Researcher: How does a minibinder grip a site where charged side chains lie among exposed leucines, and burying a polar group means replacing the water around it? The target is a polymerase beta nucleotidyltransferase domain-containing protein from Euryarchaeota.

Target sequence: MDYRGVAAEFKEEILRDLGSEIEAIILYGSVARGEENRESDIDIFVLVKNKRGEIYDRISRIRTRTDLKHSTLISLFVVDEKEFKEYMKLGSPFLTKVLREGVLLYGNEEFRKICKSIA

Starting binder: KMTALEKEVEKILEEFYSGKFKDIKTIIRRLIRALIEAIRQGNKKLVKIILRLMSDVLKYYKRNQ

A model of the two together, with the target as the first chain:
Amino acid sequence: MDYRGVAAEFKEEILRDLGSEIEAIILYGSVARGEENRESDIDIFVLVKNKRGEIYDRISRIRTRTDLKHSTLISLFVVDEKEFKEYMKLGSPFLTKVLREGVLLYGNEEFRKICKSIA
Amino acid sequence: KMTALEKEVEKILEEFYSGKFKDIKTIIRRLIRALIEAIRQGNKKLVKIILRLMSDVLKYYKRNQ
């Protein structure tokens, strides 16, 4: 079982369904470090433009379908732009670690601008 | 690749998210049956997947009260 491959498939499905709403998708945790075992979650951070409406539900549907197909457990952390900026200004140790240690599966120009403005 | 139980859970997932169900209690009942069977099979990952889907279903129920 190739957990990085599952994360890549998840990223492709998310972008296909939600493309313009997605600003970043980052794989982190043990899979990103190459330290996973069969019991590991696949930890994925998703930055969306706006969490309103059904955006989370659509991401969760894709997560569940992917997990059924591959017998995996994707652990989602989904935030919108406003939350991300606020958490980073407050110095979130968790998000700092995700950005330092994570594998960037997707990032658009707005994501890169936000990261520069925080630095 | 998918077992018969995994295929049933996928059908429940698609029916729930497409809105093709008579009422939410039917979805919940089918998920409970699938959960019991997943436990009997010792399929720990499928148990967690079903519990996560049940959580999504319950959030829908609360929003549409």

Modeller: The binder sets its first and third helices against a target helix and the loop and strand that follow. Every structure and outcome here is computed, and none comes from an assay.

Researcher: The first candidate changes binder leucine 13 to glutamate, tyrosine 17 to histidine and lysine 45 to leucine. On the first helix, Leu13 touches target Thr64 and Arg65, and Tyr17 touches target Asp57 and Arg61. On the third, Lys45 rests on target Leu73 and hydrogen-bonds to target Tyr3 and the backbones of Arg38 and Ser71.

Modeller: It ranks far lower than the start, with no reliable placement on the target. Lost packing and hydrogen bonds may both contribute, but the edits cannot be separated.

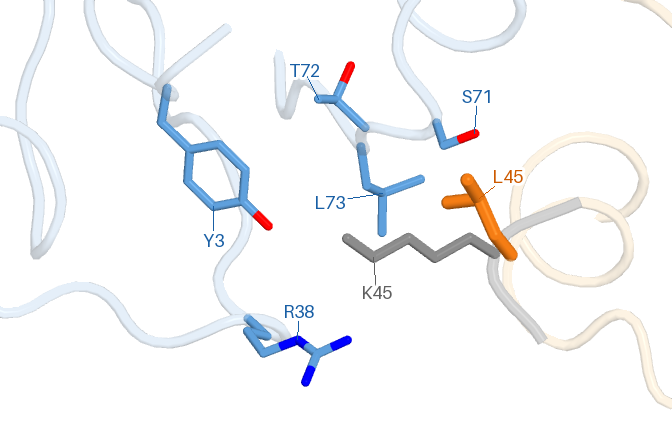
Lysine 45 to leucine, with the old side chain gray, the new one orange, and target Tyr3, Arg38, Ser71 and Leu73 blue. The close-ups each come from a single predicted structure, whose polar contacts are dashed; some don't hold up in repeat predictions, and the text doesn't count them.

Researcher: What about isoleucine 49 to glutamine? This third-helix residue lies against target Asp67 and Leu68.

Modeller: That is a poorer predicted binder. Glutamine keeps both contacts and hydrogen-bonds to the target backbone at Asp67 and Thr72, while binder Glu6 loses its bond to target Ser71. The new bonds probably fail to repay the cost of burying an amide.

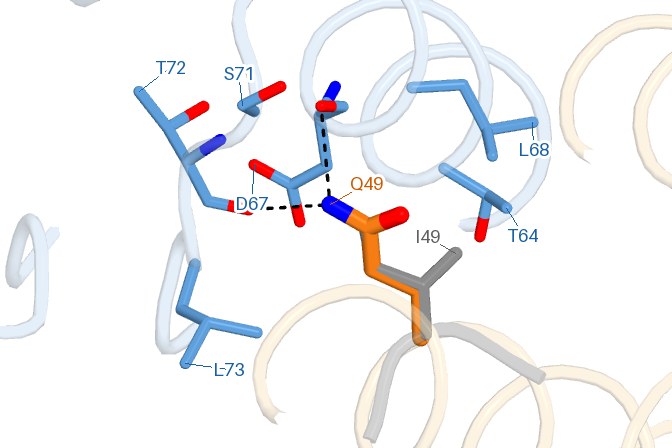
Isoleucine 49 to glutamine, beside target Asp67, Leu68 and Thr72.

Researcher: And leucine 46 to tryptophan, on the same helix? The leucine only grazes target Leu68.

Modeller: The candidate ranks far lower, and no convincing complex emerges. There may be too little room for an indole ring.

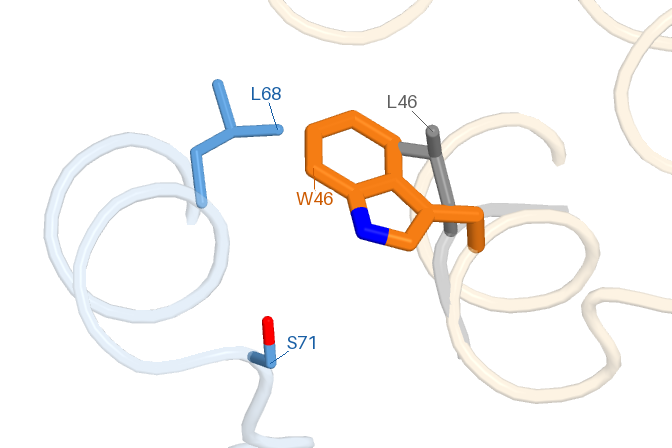
Leucine 46 to tryptophan, near target Leu68 and Ser71.

Researcher: How does tyrosine 17 to glutamine fare, replacing the ring against target Asp57 and Arg61?

Modeller: It ranks lower. Glutamine touches target Arg61, as binder Phe16 now does, and hydrogen-bonds to target Arg65. Binder Glu14 loses its salt bridges to both arginines, so tyrosine's particular shape may help organize this patch.

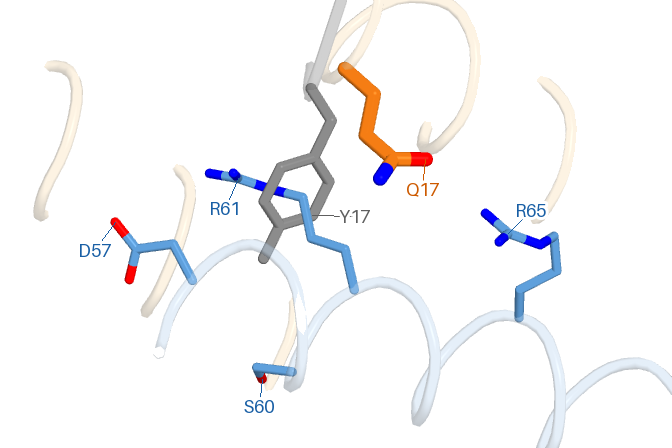
Tyrosine 17 to glutamine, with target Asp57, Arg61 and Arg65.

Researcher: Consider lysine 45 to isoleucine with leucine 53 to glutamate. Lys45 has its hydrogen bonds to target Tyr3, Arg38 and Ser71, while Leu53, also on the third helix, has no consistent partner.

Modeller: This is a better predicted binder and becomes the working design. Ile45 nestles against target Ser71 and Thr72. Glu53 forms a salt bridge with target Arg61 and both touches and hydrogen-bonds to Thr64. Binder Met2 gains target Leu68 and Lys69, and binder Asp56 pairs with target Arg63, although binder Leu13 loses its packing and Glu14 its bridge to target Arg61. An acid plausibly suits this arginine-rich helix, but neither edit can take sole credit.

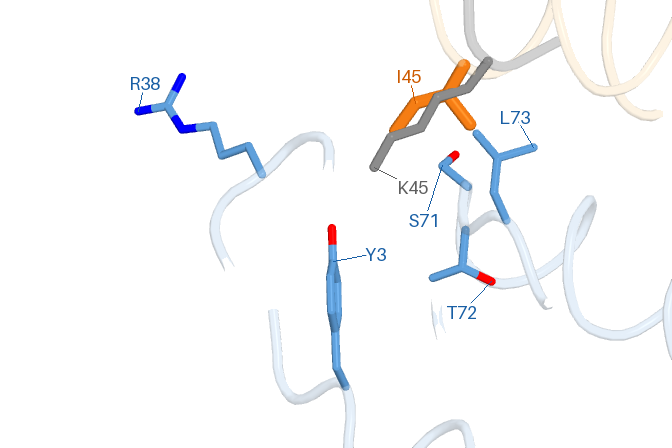
Lysine 45 to isoleucine, with target Ser71, Thr72 and Leu73.

Researcher: In that design, binder Tyr17 leans on target Arg61. What does tyrosine 17 to tryptophan do?

Modeller: It gives a much poorer predicted binder. Tryptophan still leans on that arginine, so the contacts leave the drop unexplained.

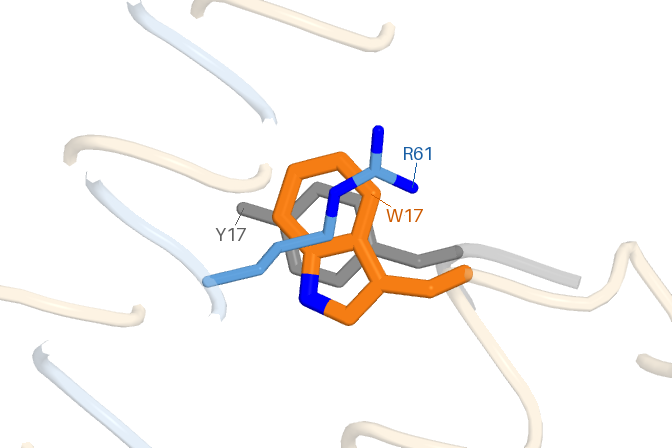
Tyrosine 17 to tryptophan, beside target Arg61.

Researcher: And lysine 1 to serine, where the binder's opening loop brushes target Lys69?

Modeller: The ranking is about the same, and the edit is not kept. Serine makes equally faint contact, suggesting this side chain matters little.

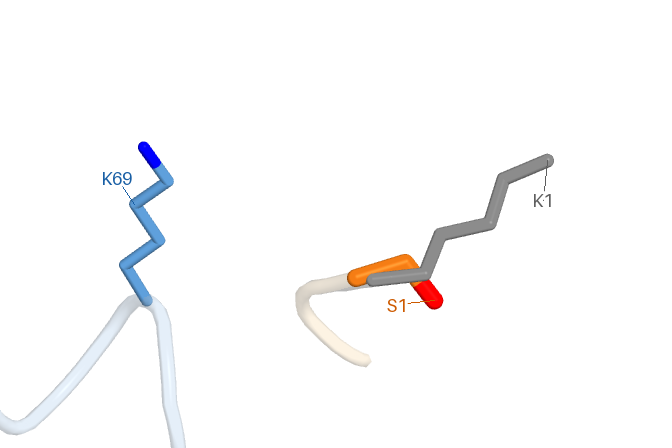
Lysine 1 to serine, near target Lys69.

Researcher: What of glutamate 10 to valine? This first-helix glutamate hardly reaches target Arg65 and Leu68.

Modeller: It ranks far lower. Valine settles against target Leu68, which does not explain the loss. Its branching next to the backbone may suit this helix poorly.

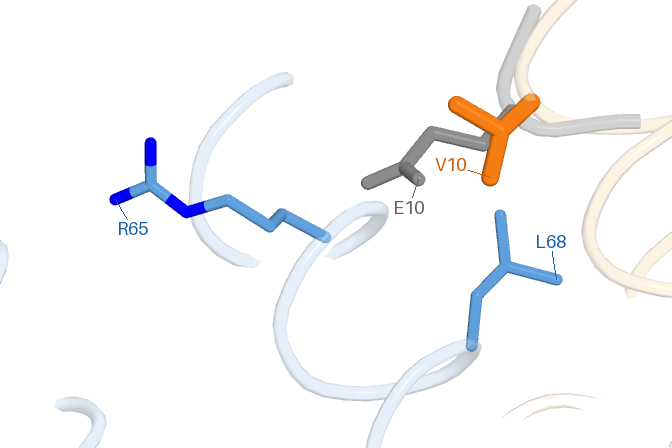
Glutamate 10 to valine, with target Arg65 and Leu68.

Researcher: Take arginine 52 to tryptophan, on the third helix. The arginine forms a salt bridge with target Asp67, hydrogen-bonds to the backbone of target Ile74, and lies against target Arg63 despite their like charges.

Modeller: A much poorer predicted binder results, without a dependable bound arrangement. Tryptophan probably cannot replace arginine's combination of charge, reach and hydrogen-bond donors.

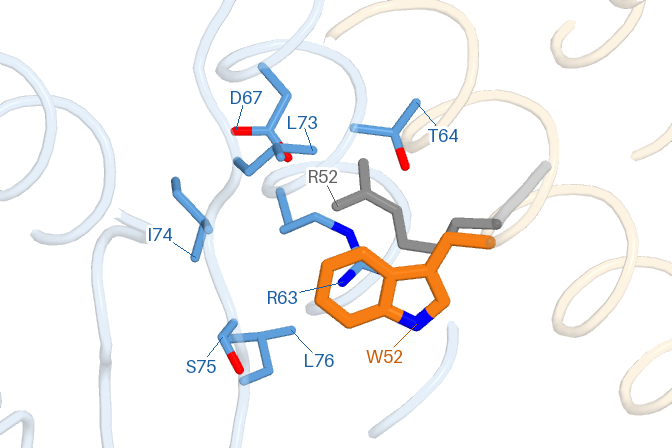
Arginine 52 to tryptophan, among target Arg63, Asp67 and Ile74.

Researcher: Suppose glutamate 10 to arginine, tyrosine 17 to alanine and tyrosine 60 to arginine come together. Glu10 skims target Arg65 and Leu68, Tyr17 meets target Arg61, and third-helix Tyr60 rests on target Asp57.

Modeller: The combination ranks far lower, and its placement is uncertain. Removing two rings and adding positive charge near the target's arginines could each hurt.

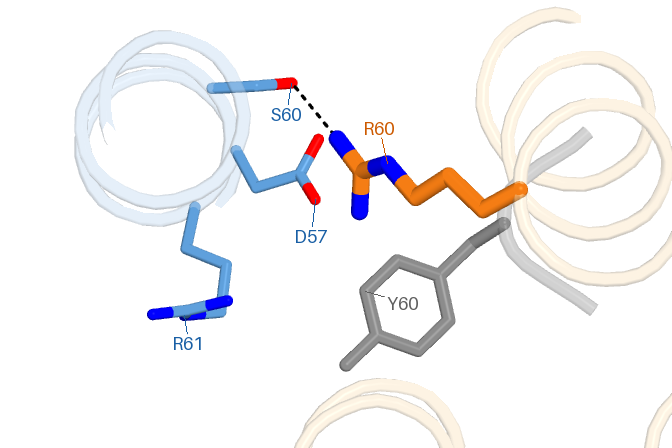
Tyrosine 60 to arginine, with target Asp57, Ser60 and Arg61.

Researcher: What about glutamate 6 to glutamine, isoleucine 45 to leucine and glutamate 53 to proline? First-helix Glu6 hydrogen-bonds to target Ser71, Ile45 touches target Ser71 and Thr72, and Glu53 engages target Arg61 and Thr64.

Modeller: This ranks far lower too, with no trustworthy complex. Proline is a likely culprit because it disrupts helices, though its effect is not isolated.

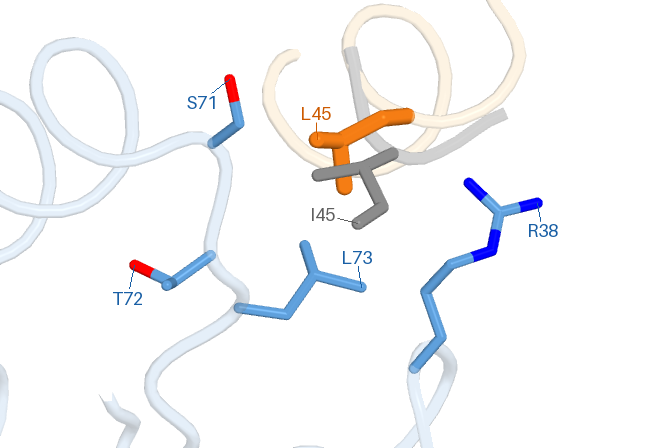
Isoleucine 45 to leucine, beside target Ser71, Thr72 and Leu73.

Researcher: And glutamate 10 to leucine, at that faint contact with target Arg65 and Leu68?

Modeller: It ranks roughly level, so the working design stays. Leucine packs against target Leu68, apparently adding little on balance.

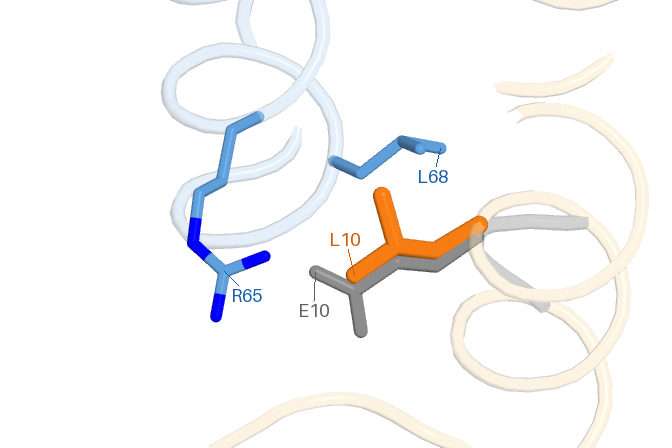
Glutamate 10 to leucine, with target Arg65 and Leu68.

Researcher: Glutamate 6 to lysine reverses the charge of the residue bonded to target Ser71. What happens?

Modeller: The candidate ranks higher and is carried forward. Lysine still bonds to target Ser71, and also lies along target Leu68 and hydrogen-bonds to its backbone. The likely advantage is a long hydrocarbon stem tipped with a donor for a backbone carbonyl, which glutamate lacks.

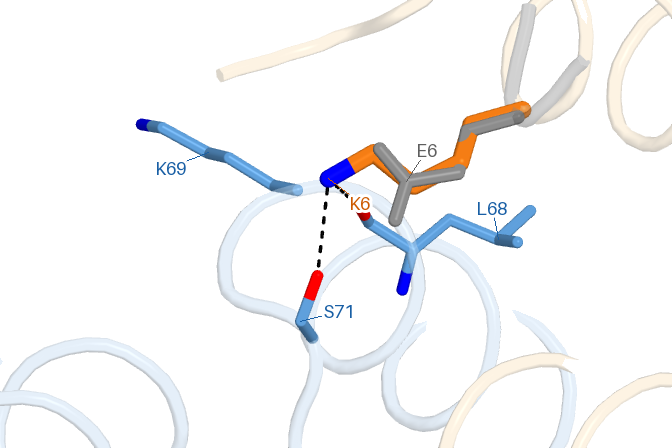
Glutamate 6 to lysine, with target Leu68, Lys69 and Ser71.

Researcher: Next come glutamate 10 to aspartate, tyrosine 17 to phenylalanine and lysine 48 to arginine. Glu10 grazes target Arg65 and Leu68, Tyr17 touches target Arg61, and third-helix Lys48 lies on target Leu73.

Modeller: Together they make a poorer predicted binder. Asp10 meets target Leu68, Phe17 and Arg48 retain the old packing, and Arg48 adds a salt bridge to target Asp41. These contacts do not account for the decline.

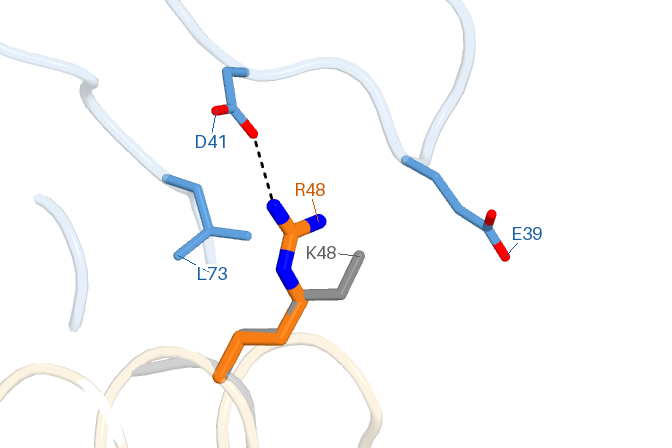
Lysine 48 to arginine, near target Glu39, Asp41 and Leu73.

Researcher: Glutamate 53 to lysine reverses the charge facing target Arg61 and Thr64. How does it compare?

Modeller: It ranks far lower and has no well-defined docking. The nearby target arginines probably repel the lysine.

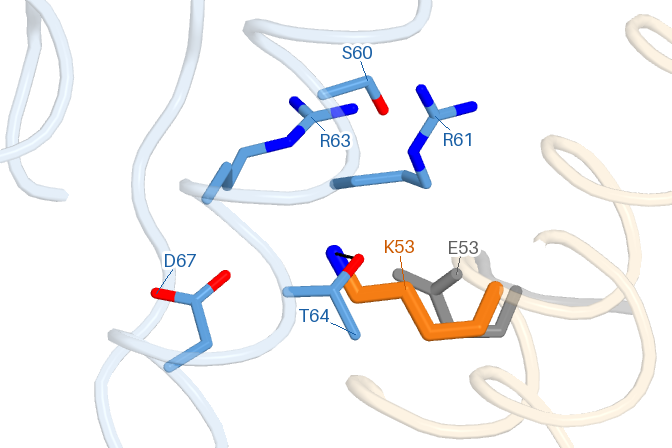
Glutamate 53 to lysine, with target Arg61, Arg63 and Thr64.

Researcher: What about arginine 52 to histidine with glutamate 53 to glycine? The arginine engages target Arg63, Asp67 and Ile74, and the glutamate target Arg61 and Thr64.

Modeller: The pair is a far poorer predicted binder. His52 retains only target Arg63, and Gly53 has no lasting contact. Binder residues 10, 13 and 14 gain contacts, while 2, 45 and 60 lose some. Lost polar bonds and glycine's flexibility could both be responsible.

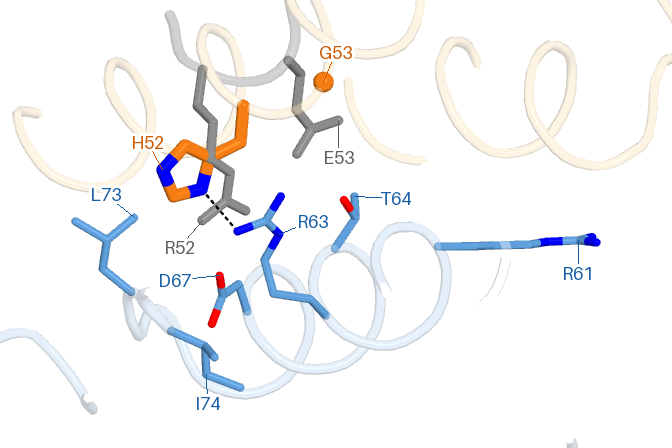
Arginine 52 to histidine and glutamate 53 to glycine, with target Arg61, Arg63, Thr64, Asp67 and Ile74.

Researcher: And glutamate 10 to serine, again at the fringe of target Arg65 and Leu68?

Modeller: The ranking hardly moves, and glutamate stays. Serine just brushes target Leu68, suggesting that the acid is dispensable here.

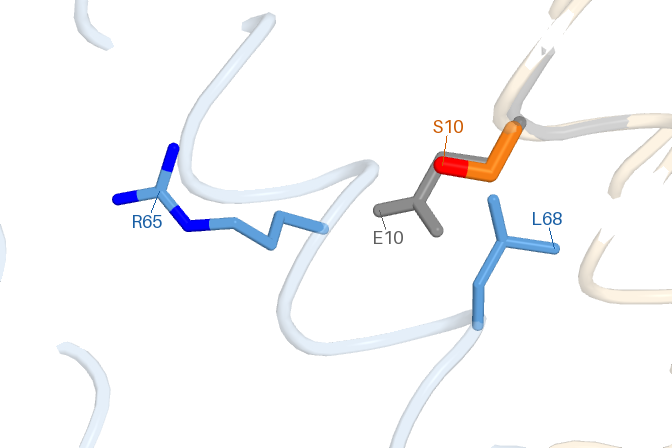
Glutamate 10 to serine, near target Arg65 and Leu68.

Researcher: Consider glutamate 10 to leucine, aspartate 56 to glutamate and asparagine 64 to histidine. Glu10 skims target Arg65 and Leu68. On the third helix, Asp56 forms salt bridges with target Arg61 and Arg63, and Asn64 has no regular partner.

Modeller: This ranks higher and becomes the working design. Leu10 rests on target Leu68, and His64 grazes target Asp57. Glu56 keeps only the bridge to target Arg63, but packs against and hydrogen-bonds to target Tyr56. Since Leu10 alone made little difference earlier, glutamate's longer reach is a plausible explanation, though no candidate isolates it.

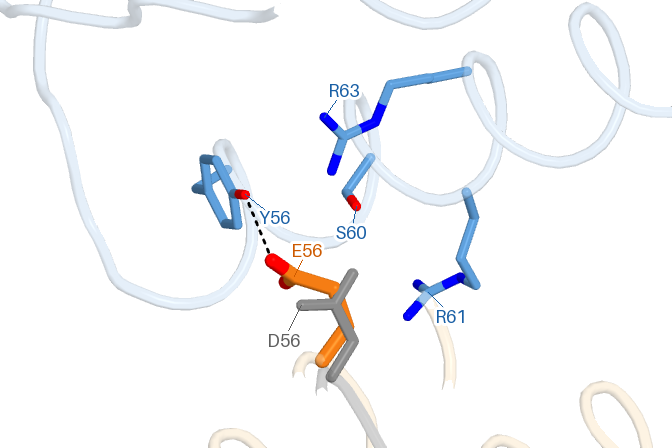
Aspartate 56 to glutamate, with target Tyr56, Arg61 and Arg63.

Researcher: Which design is best overall?

Modeller: That one, which ranks far higher than the start and has a confidently predicted interface. It carries Lys6, Leu10, Ile45, Glu53, Glu56 and His64.

Final binder: KMTALKKEVLKILEEFYSGKFKDIKTIIRRLIRALIEAIRQGNKILVKIILREMSEVLKYYKRHQ

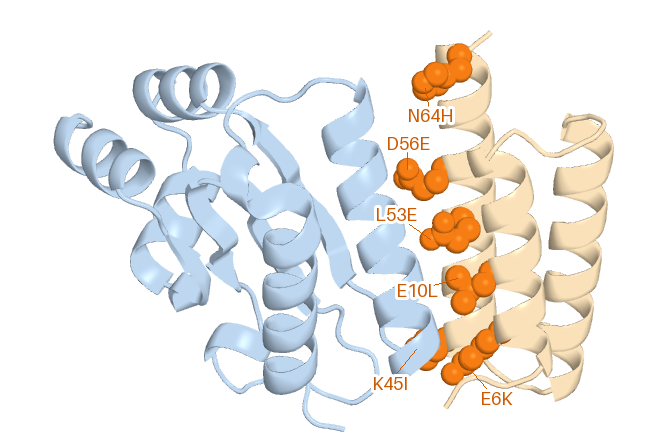
The final complex, with the target pale blue, the binder pale orange and side chains that differ from the start as orange spheres.

Researcher: What does this target want from a binder?

Modeller: The predictions favor nonpolar cover for target Leu68, supplied by binder Met2, Val9, Leu10 and Ile49, with Lys6 adding hydrogen bonds at the edge. Binder Ile45 and Lys48 cover the target loop from Ser71 to Leu73. They also favor arginine at binder position 52 for target Asp67 and the Ile74 backbone, and glutamates at 53 and 56, which in the final model engage target Thr64, Tyr56 and Arg63. Binder Tyr17 rests on target Arg61, while binder Tyr60 and the binder's own Arg63 meet target Asp57.

On the binder, the predictions argue against lysine at 53, tryptophan at 17, 46 or 52, glutamine at 17 or 49, and valine at 10. Proline and glycine at 53 are also suspect, though each appears only alongside other edits. An added hydrogen bond or salt bridge does not ensure a higher ranking, so judge it together with the packing and pairing it displaces.